# Mutating an antibody Fv against a carrier domain-containing protein

The target was a carrier domain-containing protein from Bacillota.

Target sequence: METVNRLKECLHSIGVIFEEDKENFLLSDVVEDSLMFVTLITEMEQEFEIEIPDEYIVPGRLASFKDLVEMVEELSAANE

Starting Fv, numbered sequentially along each chain: VH: EVQLVESGGGLVQPGGSLRLSCAASGYTSSNLNIHWVRQAPGKGLEWIGGINFNYQVTIFSPKFKGRFTISADTSKNTAYLQMNSLRAEDTAVYYCARWGSSPDENYWGQGTLVTVSS VL: DIQMTQSPSSLSASVGDRVTITCRASSSISDSYLHWYQQKPGKAPKLLIYSGSNLQSGVPSRFSGSRSGTDFTLTISSLQPEDFATYYCQQRWDGPTFGQGTKVEIK

Structure prediction before any mutation:
């Protein structure tokens, strides 16, 4: 299963609209507020069966879609 | 047409409780975020908290956490604000609002007045 | 929490004047999270400017938004009688919060 495709499905599940054919995009362009951001974190934790540490949930840390992919891959590998 | 309608406001004594409702209509998505915002007479806008209906995720202003709770009934497309241990300073017009990534998704109700007075 | 410090708290101006309202964020935020609202007495707030500088549909071009560092600015280039209102900035990055408002009175 490809992490990118599963993460895009997380975005779809919470109602985020983004350009499907772009490899990367800023989260600030598609996630409207902190409620939507916390909702995204919740969906990602459920989908990937991971716990996202508070250190990632600070201003500027997760700026782009690629940052989300890298975080999920790192946390999923640690969760063996 | 999307509409948000608040209800449940009224006169309540200090220490009392009140539940406000925000009924949403005119949309077809189950993925709905609703925020509660209040405005005391002659004062500015104050965000209370918000809820995502689909995931039942809530966020709160630290000021209101503990006394106020937010819930939603997705089958009724309605959000609730439960207010406990009310004080005179909680007297305000209470709005529910939706704002999304699109400016066309910026909707506010007309507000419901809560008066906390002896 | 990100605090928005809005100034001035009120102002009085004549029709045709240029009016400037400033919100300073306590820490840097993306333009995408900064918005401006207009509120008239007895009404809910109305979105004017979204994501720092973009006009909402139906908003006159005399309204504009800009930024310098952590200072965000709403400008009304030529004040009209219907612009009597209170204006609020809002940030949505770390719990949506509003500036304290600027009441604009027309003489």
């Amino acid at each position: 299963m490809e992490t990118v495709n599963r993460l895009k499905e997380c975005l779809h599940s919470i109602g985020v609209i983004f350009e499907e054919d772009k490899e990367n995009f800023l989260l600030s362009d598609v996630v409207e507020d902190s409620l939507m951001f916390v909702t995204l974190i919740t969906e990602m934790e459920q989908e990937f069966e991971i716990e996202i540490p508070d250190e990632y949930i600070v201003p500027g840390r997760l700026a782009s879609f690629k940052d989300l992919v890298e975080m999920v891959e790192e946390l999923s590998a640690a969760n063996e | 047409e999307v509409q948000l309608v608040e209800s449940g406001g009224g006169l309540v004594q200090p220490g009392g409780s009140l539940r406000l409702s925000c009924a949403a209509s005119g949309y077809t998505s189950s993925n709905l975020n609703i925020h509660w915002v209040r405005q005391a007479p002659g004062k500015g806008l104050e965000w209370i908290g918000g809820i995502n209906f689909n995931y039942q995720v809530t966020i709160f202003s630290p000021k209101f956490k503990g006394r106020f709770t937010i819930s939603a009934d997705t089958s009724k497309n309605t959000a609730y604000l439960q207010m406990n241990s009310l004080r005179a300073e909680d007297t305000a017009v209470y709005y529910c609002a939706r704002w999304g990534s699109s400016p066309d998704e910026n909707y506010w109700g007309q507000g419901t007045l809560v008066t906390v007075s002896s | 929490d990100i605090q928005m410090t809005q100034s001035p708290s009120s102002l009085s101006a004549s029709v045709g004047d240029r009016v400037t309202i400033t919100c300073r964020a306590s820490s840097s935020i993306s333009d995408s999270y900064l918005h401006w609202y207009q509120q008239k007495p007895g009404k809910a707030p109305k979105l004017l400017i979204y994501s720092g500088s973009n006009l909402q549909s139906g908003v006159p071009s005399r309204f504009s938004g800009s930024r310098s560092g952590t200072d965000f600015t709403l400008t009304i280039s030529s004040l009209q009688p219907e612009d009597f209102a209170t204006y609020y900035c809002q940030q949505r990055w770390d719990g949506p919060t509003f500036g304290q408002g600027t009441k604009v009175e027309i003489k």

All structures and binding changes described here were predicted by computation, not observed in experiments.

## 1. Heavy-chain Trp99Phe

The predicted binding verdict on Trp99Phe, in CDR-H3, was no real change. Tryptophan had hydrogen-bonded to target Asp33, whereas phenylalanine, lacking a ring NH, only grazed it. A new hydrogen bond from heavy-chain Ser101 to target Glu32 may have compensated. The starting design remained the current lead.

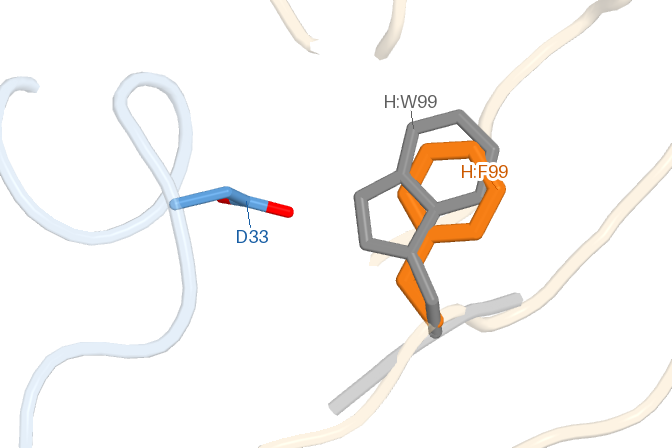
Heavy-chain Trp99Phe beside target Asp33, with the old side chain gray, the new one orange and target residues blue, as in all the close-ups. In every panel, a dashed line is a polar contact in that particular model; the text follows the consensus of the predictions, so the two can differ.

## 2. Heavy-chain Gly50Val

Gly50Val, in CDR-H2, seemed to hurt predicted binding badly. Glycine had lightly touched target Leu35, and the mutant could not be placed reliably on the target. There was probably no room for a branched side chain, and glycine stayed.

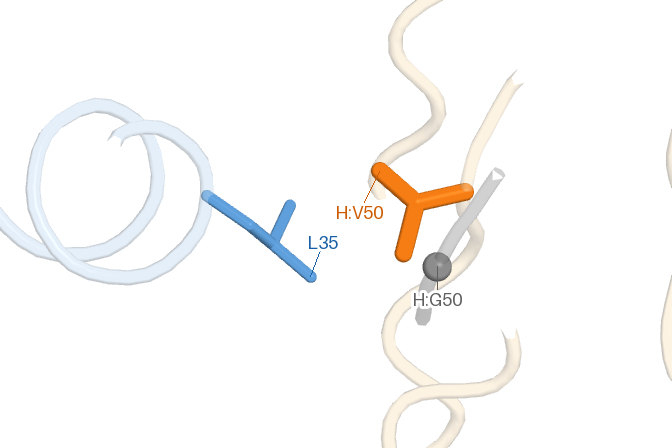
Heavy-chain Gly50Val near target Leu35.

## 3. Heavy-chain Gly100Tyr

The expectation for Gly100Tyr, in CDR-H3, was essentially unchanged binding. Both residues only brushed target Glu32, so the ring apparently found space but little to grip. The mutation was not kept.

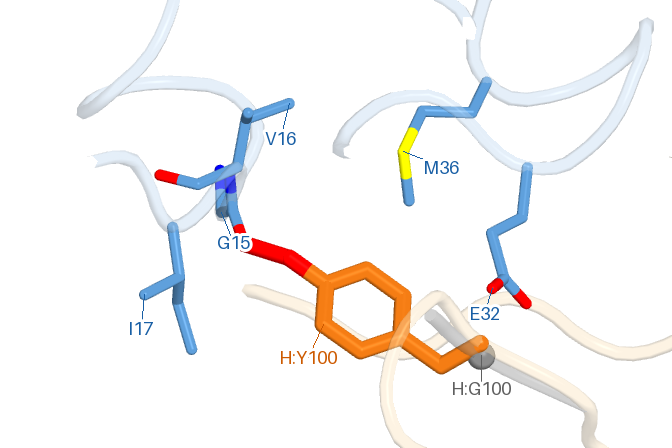
Heavy-chain Gly100Tyr with target Gly15, Val16, Ile17, Glu32 and Met36.

## 4. Heavy-chain Asn52Tyr

Incorporating Asn52Tyr into CDR-H2 was predicted to reduce affinity sharply. Asparagine had rested against target Thr39, while the mutant had no dependable binding pose. The ring may have been a poor fit for a site suited to a compact polar residue, and the current lead stood.

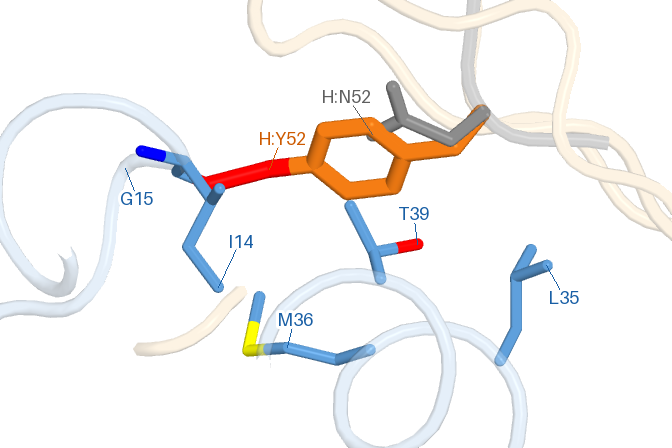
Heavy-chain Asn52Tyr with target Ile14, Gly15, Leu35, Met36 and Thr39.

## 5. Heavy-chain Ile34Thr

For Ile34Thr, in CDR-H1, the computed verdict was worse binding. Neither residue made lasting contact with the target. However, heavy-chain Asn33 lost its hydrogen bond to target Glu32, and heavy-chain Pro103 packed against that glutamate. The more polar threonine may have weakened the loop's internal support, so the effect was probably indirect. Isoleucine was retained.

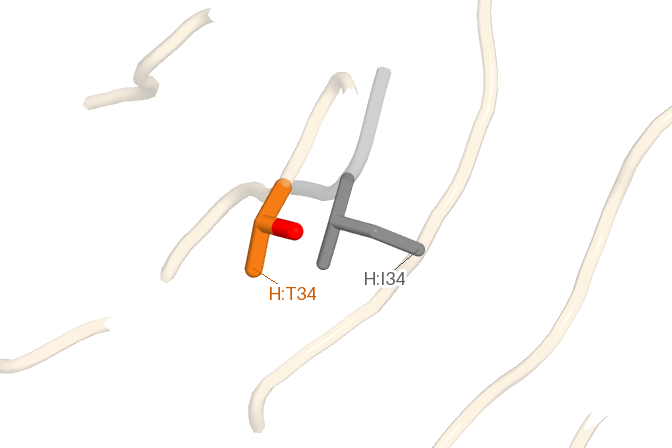
Heavy-chain Ile34Thr, with no target residue close enough to draw.

## 6. Heavy-chain Asn52Leu

Asn52Leu appeared very damaging to modelled binding and was dropped. As with tyrosine, a pose with asparagine against target Thr39 gave way to an uncertain one. Leucine is much nearer asparagine in size, so bulk alone was an unlikely explanation for both results. The amide's polarity or flat shape probably mattered.

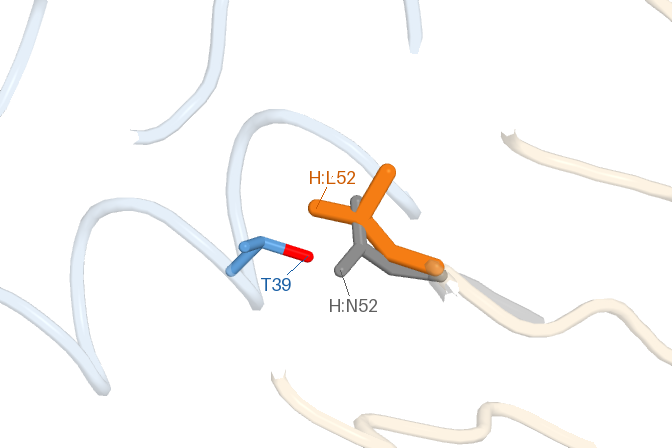
Heavy-chain Asn52Leu near target Thr39.

## 7. Heavy-chain Ile59Leu

Ile59Leu, in CDR-H2, was expected to leave binding about the same. Isoleucine had packed against target Ser34, Leu35 and Val38, and leucine kept all but Val38. This largely hydrophobic patch seemed to accept either isomer, and the current lead did not change.

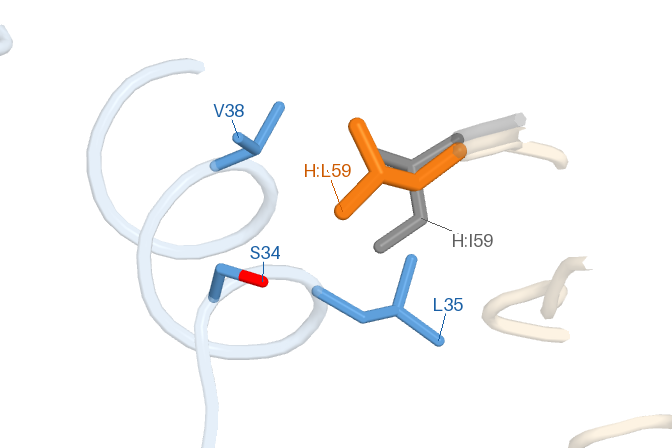
Heavy-chain Ile59Leu with target Ser34, Leu35 and Val38.

## 8. Light-chain Pro96Ser

Introducing Pro96Ser into CDR-L3 raised predicted affinity, and this mutant became the current lead. Proline had only skimmed target Ser34, serine made no stable contact, and heavy-chain Asn33 lost its hydrogen bond to target Glu32. These contacts did not explain the gain. Removing proline's backbone constraint may have let the loop settle more comfortably.

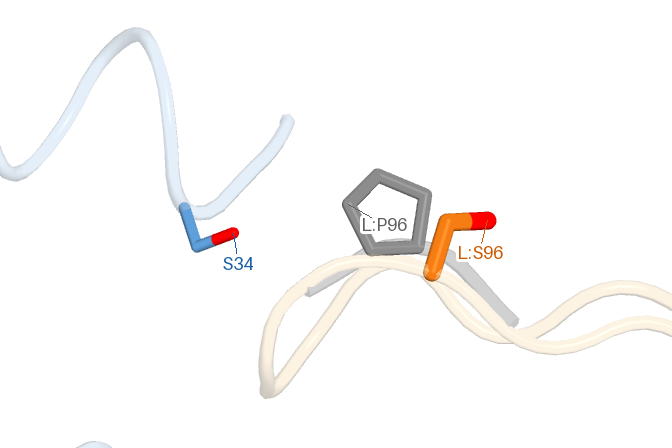
Light-chain Pro96Ser near target Ser34.

## 9. Heavy-chain Asn31Thr

The verdict on Asn31Thr, in CDR-H1, was steady predicted binding. Asparagine had hydrogen-bonded to the backbone of target Ser13 and Ile14 and packed against Ile14. The shorter threonine made only glancing contact with target Ile14 and Gly15, suggesting that those bonds contributed little overall. The mutation was not carried forward.

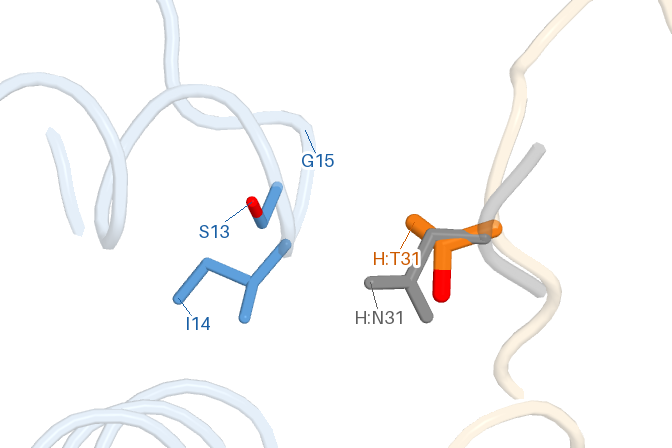
Heavy-chain Asn31Thr with target Ser13, Ile14 and Gly15.

## 10. Heavy-chain Val57Thr

Val57Thr, in CDR-H2, looked severely harmful to computed binding and was discarded. Valine had packed against Val38 and Thr42 on a target helix, but threonine held only Val38. Heavy-chain Asn31 also lost its hydrogen bond to the target Ser13 backbone. Threonine resembles valine with a hydroxyl replacing a methyl, so the site probably favored a nonpolar surface.

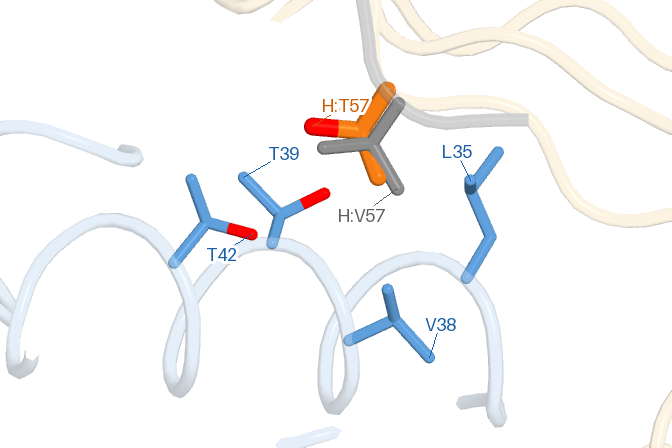
Heavy-chain Val57Thr with target Leu35, Val38, Thr39 and Thr42.

## 11. Heavy-chain Val57Ile

The prediction for Val57Ile was weaker binding. Isoleucine kept valine's contact with target Thr42 but traded Val38 for Thr39. Heavy-chain Tyr55 left target Ile14 for Thr42 and Gln46, heavy-chain Ser101 met target Met36, and heavy-chain Asn31 lost its bond to target Ser13. Even slight extra bulk seemed to shift the fit, and valine stayed.

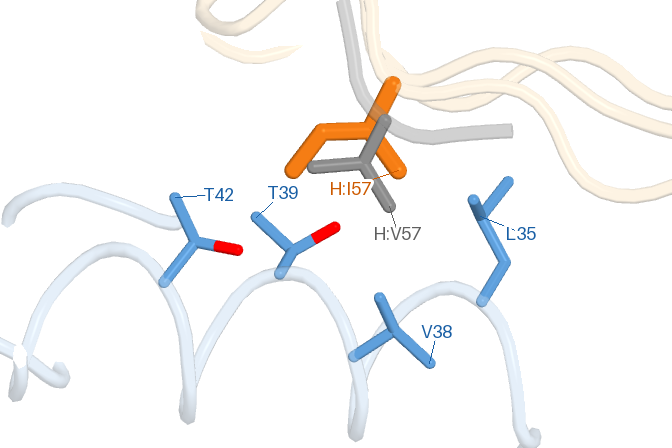
Heavy-chain Val57Ile with target Leu35, Val38, Thr39 and Thr42.

## 12. Light-chain Arg92Tyr

Placing Arg92Tyr in CDR-L3 lowered predicted affinity, so it was not kept. Tyrosine packed against target Asp33 as arginine had, but lost the backbone-to-backbone hydrogen bond with target Ser34. Among other rearrangements, heavy-chain His35 lost its hydrogen bond to target Asp33, and heavy-chain Glu105 approached the like-charged target Glu32. Removing a positive charge beside these acidic residues plausibly contributed.

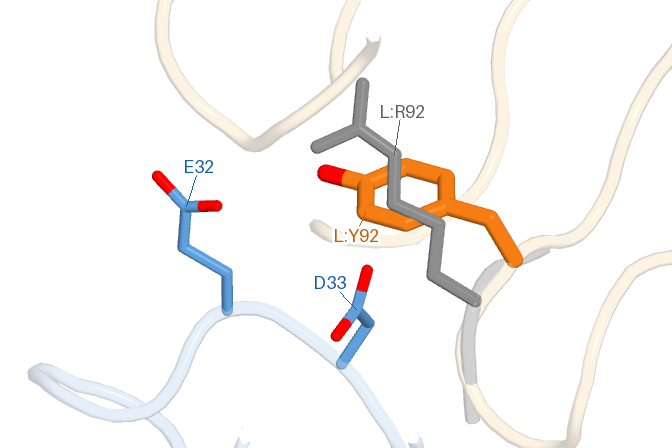
Light-chain Arg92Tyr with target Glu32 and Asp33.

## 13. Heavy-chain Ser101Lys

The modelled verdict on Ser101Lys, in CDR-H3, was improved binding. Serine had been in marginal contact with target Gly15, Glu32 and Met36. Lysine hydrogen-bonded to the target Ser28 backbone and lay against Asp29, Val30 and Glu32. Target Glu32 also gained a salt bridge with heavy-chain Arg98 and regained its hydrogen bond with heavy-chain Asn33. A long, positive side chain likely suited this acidic stretch. The mutant, which also carried light-chain Pro96Ser, became the current lead.

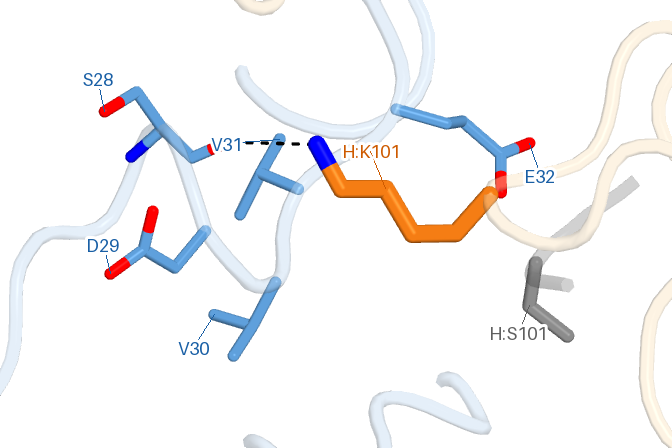
Heavy-chain Ser101Lys with target Ser28, Asp29, Val30, Val31 and Glu32, the old binder laid onto the new pose.

## 14. Light-chain Arg92Tyr with heavy-chain Lys101 present

Arg92Tyr, made in the new current lead, seemed to hurt predicted binding greatly. Tyrosine again kept the packing against target Asp33 and lost the backbone bond to target Ser34, which passed to light-chain Trp93. In the heavy chain, Asn33 and His35 lost their hydrogen bonds to target Glu32 and Asp33 respectively, and Asn52 left target Thr39. The added lysine apparently could not stand in for this arginine, which was retained.

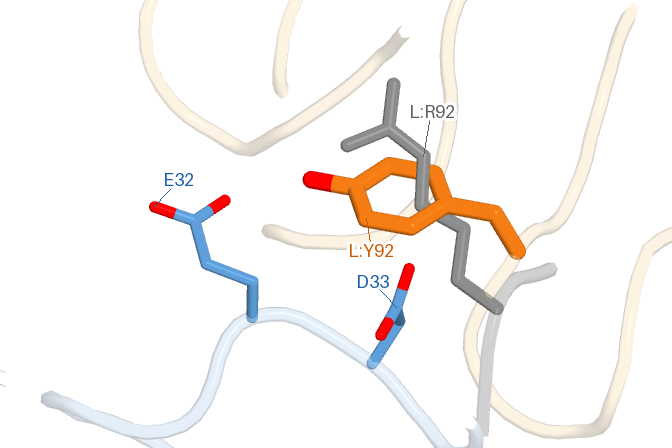
Light-chain Arg92Tyr with target Glu32 and Asp33.

## 15. Heavy-chain Val57Phe

Val57Phe was expected to weaken binding. The ring added target Leu35 and Thr39 to valine's contacts with Val38 and Thr42. However, heavy-chain Tyr55 moved from target Ile14 to Thr42, heavy-chain Ile59 left target Ser34, and heavy-chain Asn33 lost its bond to target Glu32. As with isoleucine, extra bulk appeared to come at the neighbors' expense, and the current lead stood.

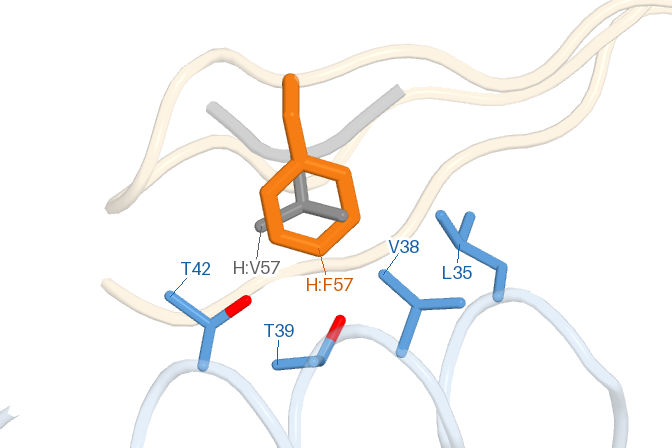
Heavy-chain Val57Phe with target Leu35, Val38, Thr39 and Thr42.

## 16. Heavy-chain Asn33Tyr

Incorporating Asn33Tyr into CDR-H1 boosted predicted affinity, and the mutation was kept. Asparagine had hydrogen-bonded to target Glu32 and packed against Leu35. Tyrosine instead bonded to the target Ile14 backbone and covered Leu35, Met36 and Thr39. Heavy-chain Val57 also reached target Thr39, and heavy-chain Trp99 regained its bond to target Asp33. A ring against the largely hydrophobic helix face probably outweighed both the lost bond and the approach of heavy-chain Glu105 to target Glu32.

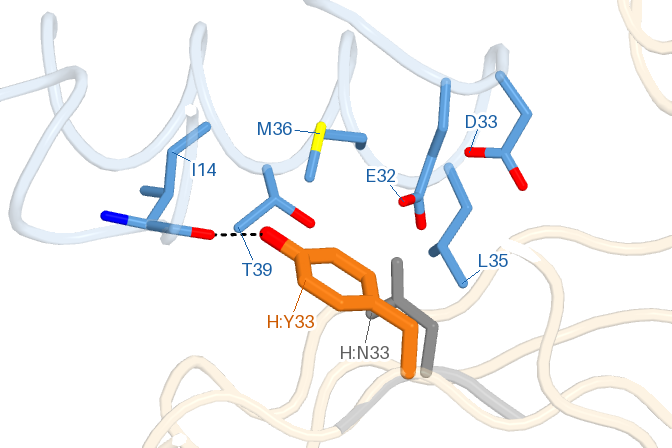
Heavy-chain Asn33Tyr with target Ile14, Glu32, Asp33, Leu35, Met36 and Thr39.

## The resulting design

The best design combined heavy-chain Asn33Tyr+Ser101Lys with light-chain Pro96Ser. It had a confidently modelled interface and was predicted to bind far better than the starting Fv.

Final sequence: VH: EVQLVESGGGLVQPGGSLRLSCAASGYTSSNLYIHWVRQAPGKGLEWIGGINFNYQVTIFSPKFKGRFTISADTSKNTAYLQMNSLRAEDTAVYYCARWGKSPDENYWGQGTLVTVSS VL: DIQMTQSPSSLSASVGDRVTITCRASSSISDSYLHWYQQKPGKAPKLLIYSGSNLQSGVPSRFSGSRSGTDFTLTISSLQPEDFATYYCQQRWDGSTFGQGTKVEIK

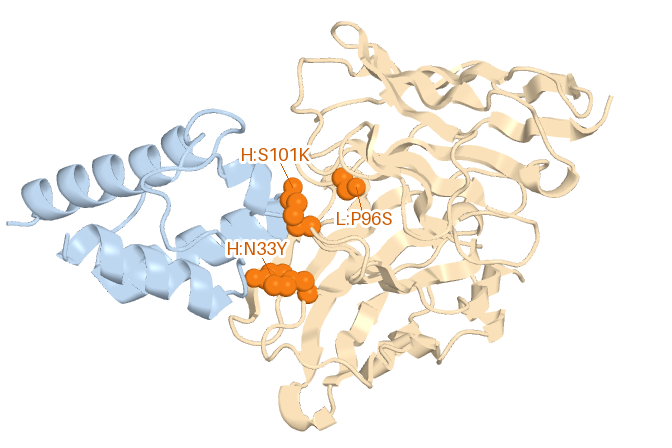
The whole final complex, with the target pale blue, the binder pale orange and side chains that differ from the start shown as orange spheres.

## What this target wanted

Along the acidic target stretch from Ser28 to Asp33, the predictions favored long, positive side chains at heavy-chain 101 (lysine) and light-chain 92 (arginine). Hydrogen bonds supported them, from heavy-chain His35 to target Asp33 and from light-chain Ser32 and Tyr33 to the target backbone. The CDR-L3 backbone held target Ser34, and serine was preferred to proline at light-chain 96.

Against the target helix from Ser34 to Glu43, the predictions favored closely fitted heavy-chain packing: tyrosine at 33, asparagine at 52, valine at 57, and isoleucine or leucine at 59. Heavy-chain Tyr55, never mutated, spanned target Ile14, Thr39 and Glu43. Heavy-chain positions 31, 99 and 100 tolerated the substitutions tried.

The predictions argued against bulk at heavy-chain 50, larger or more hydrophobic residues at 52, anything bigger or more polar than valine at 57, threonine at 34, and tyrosine at light-chain 92. Added contacts seemed to help only when the surrounding fit survived.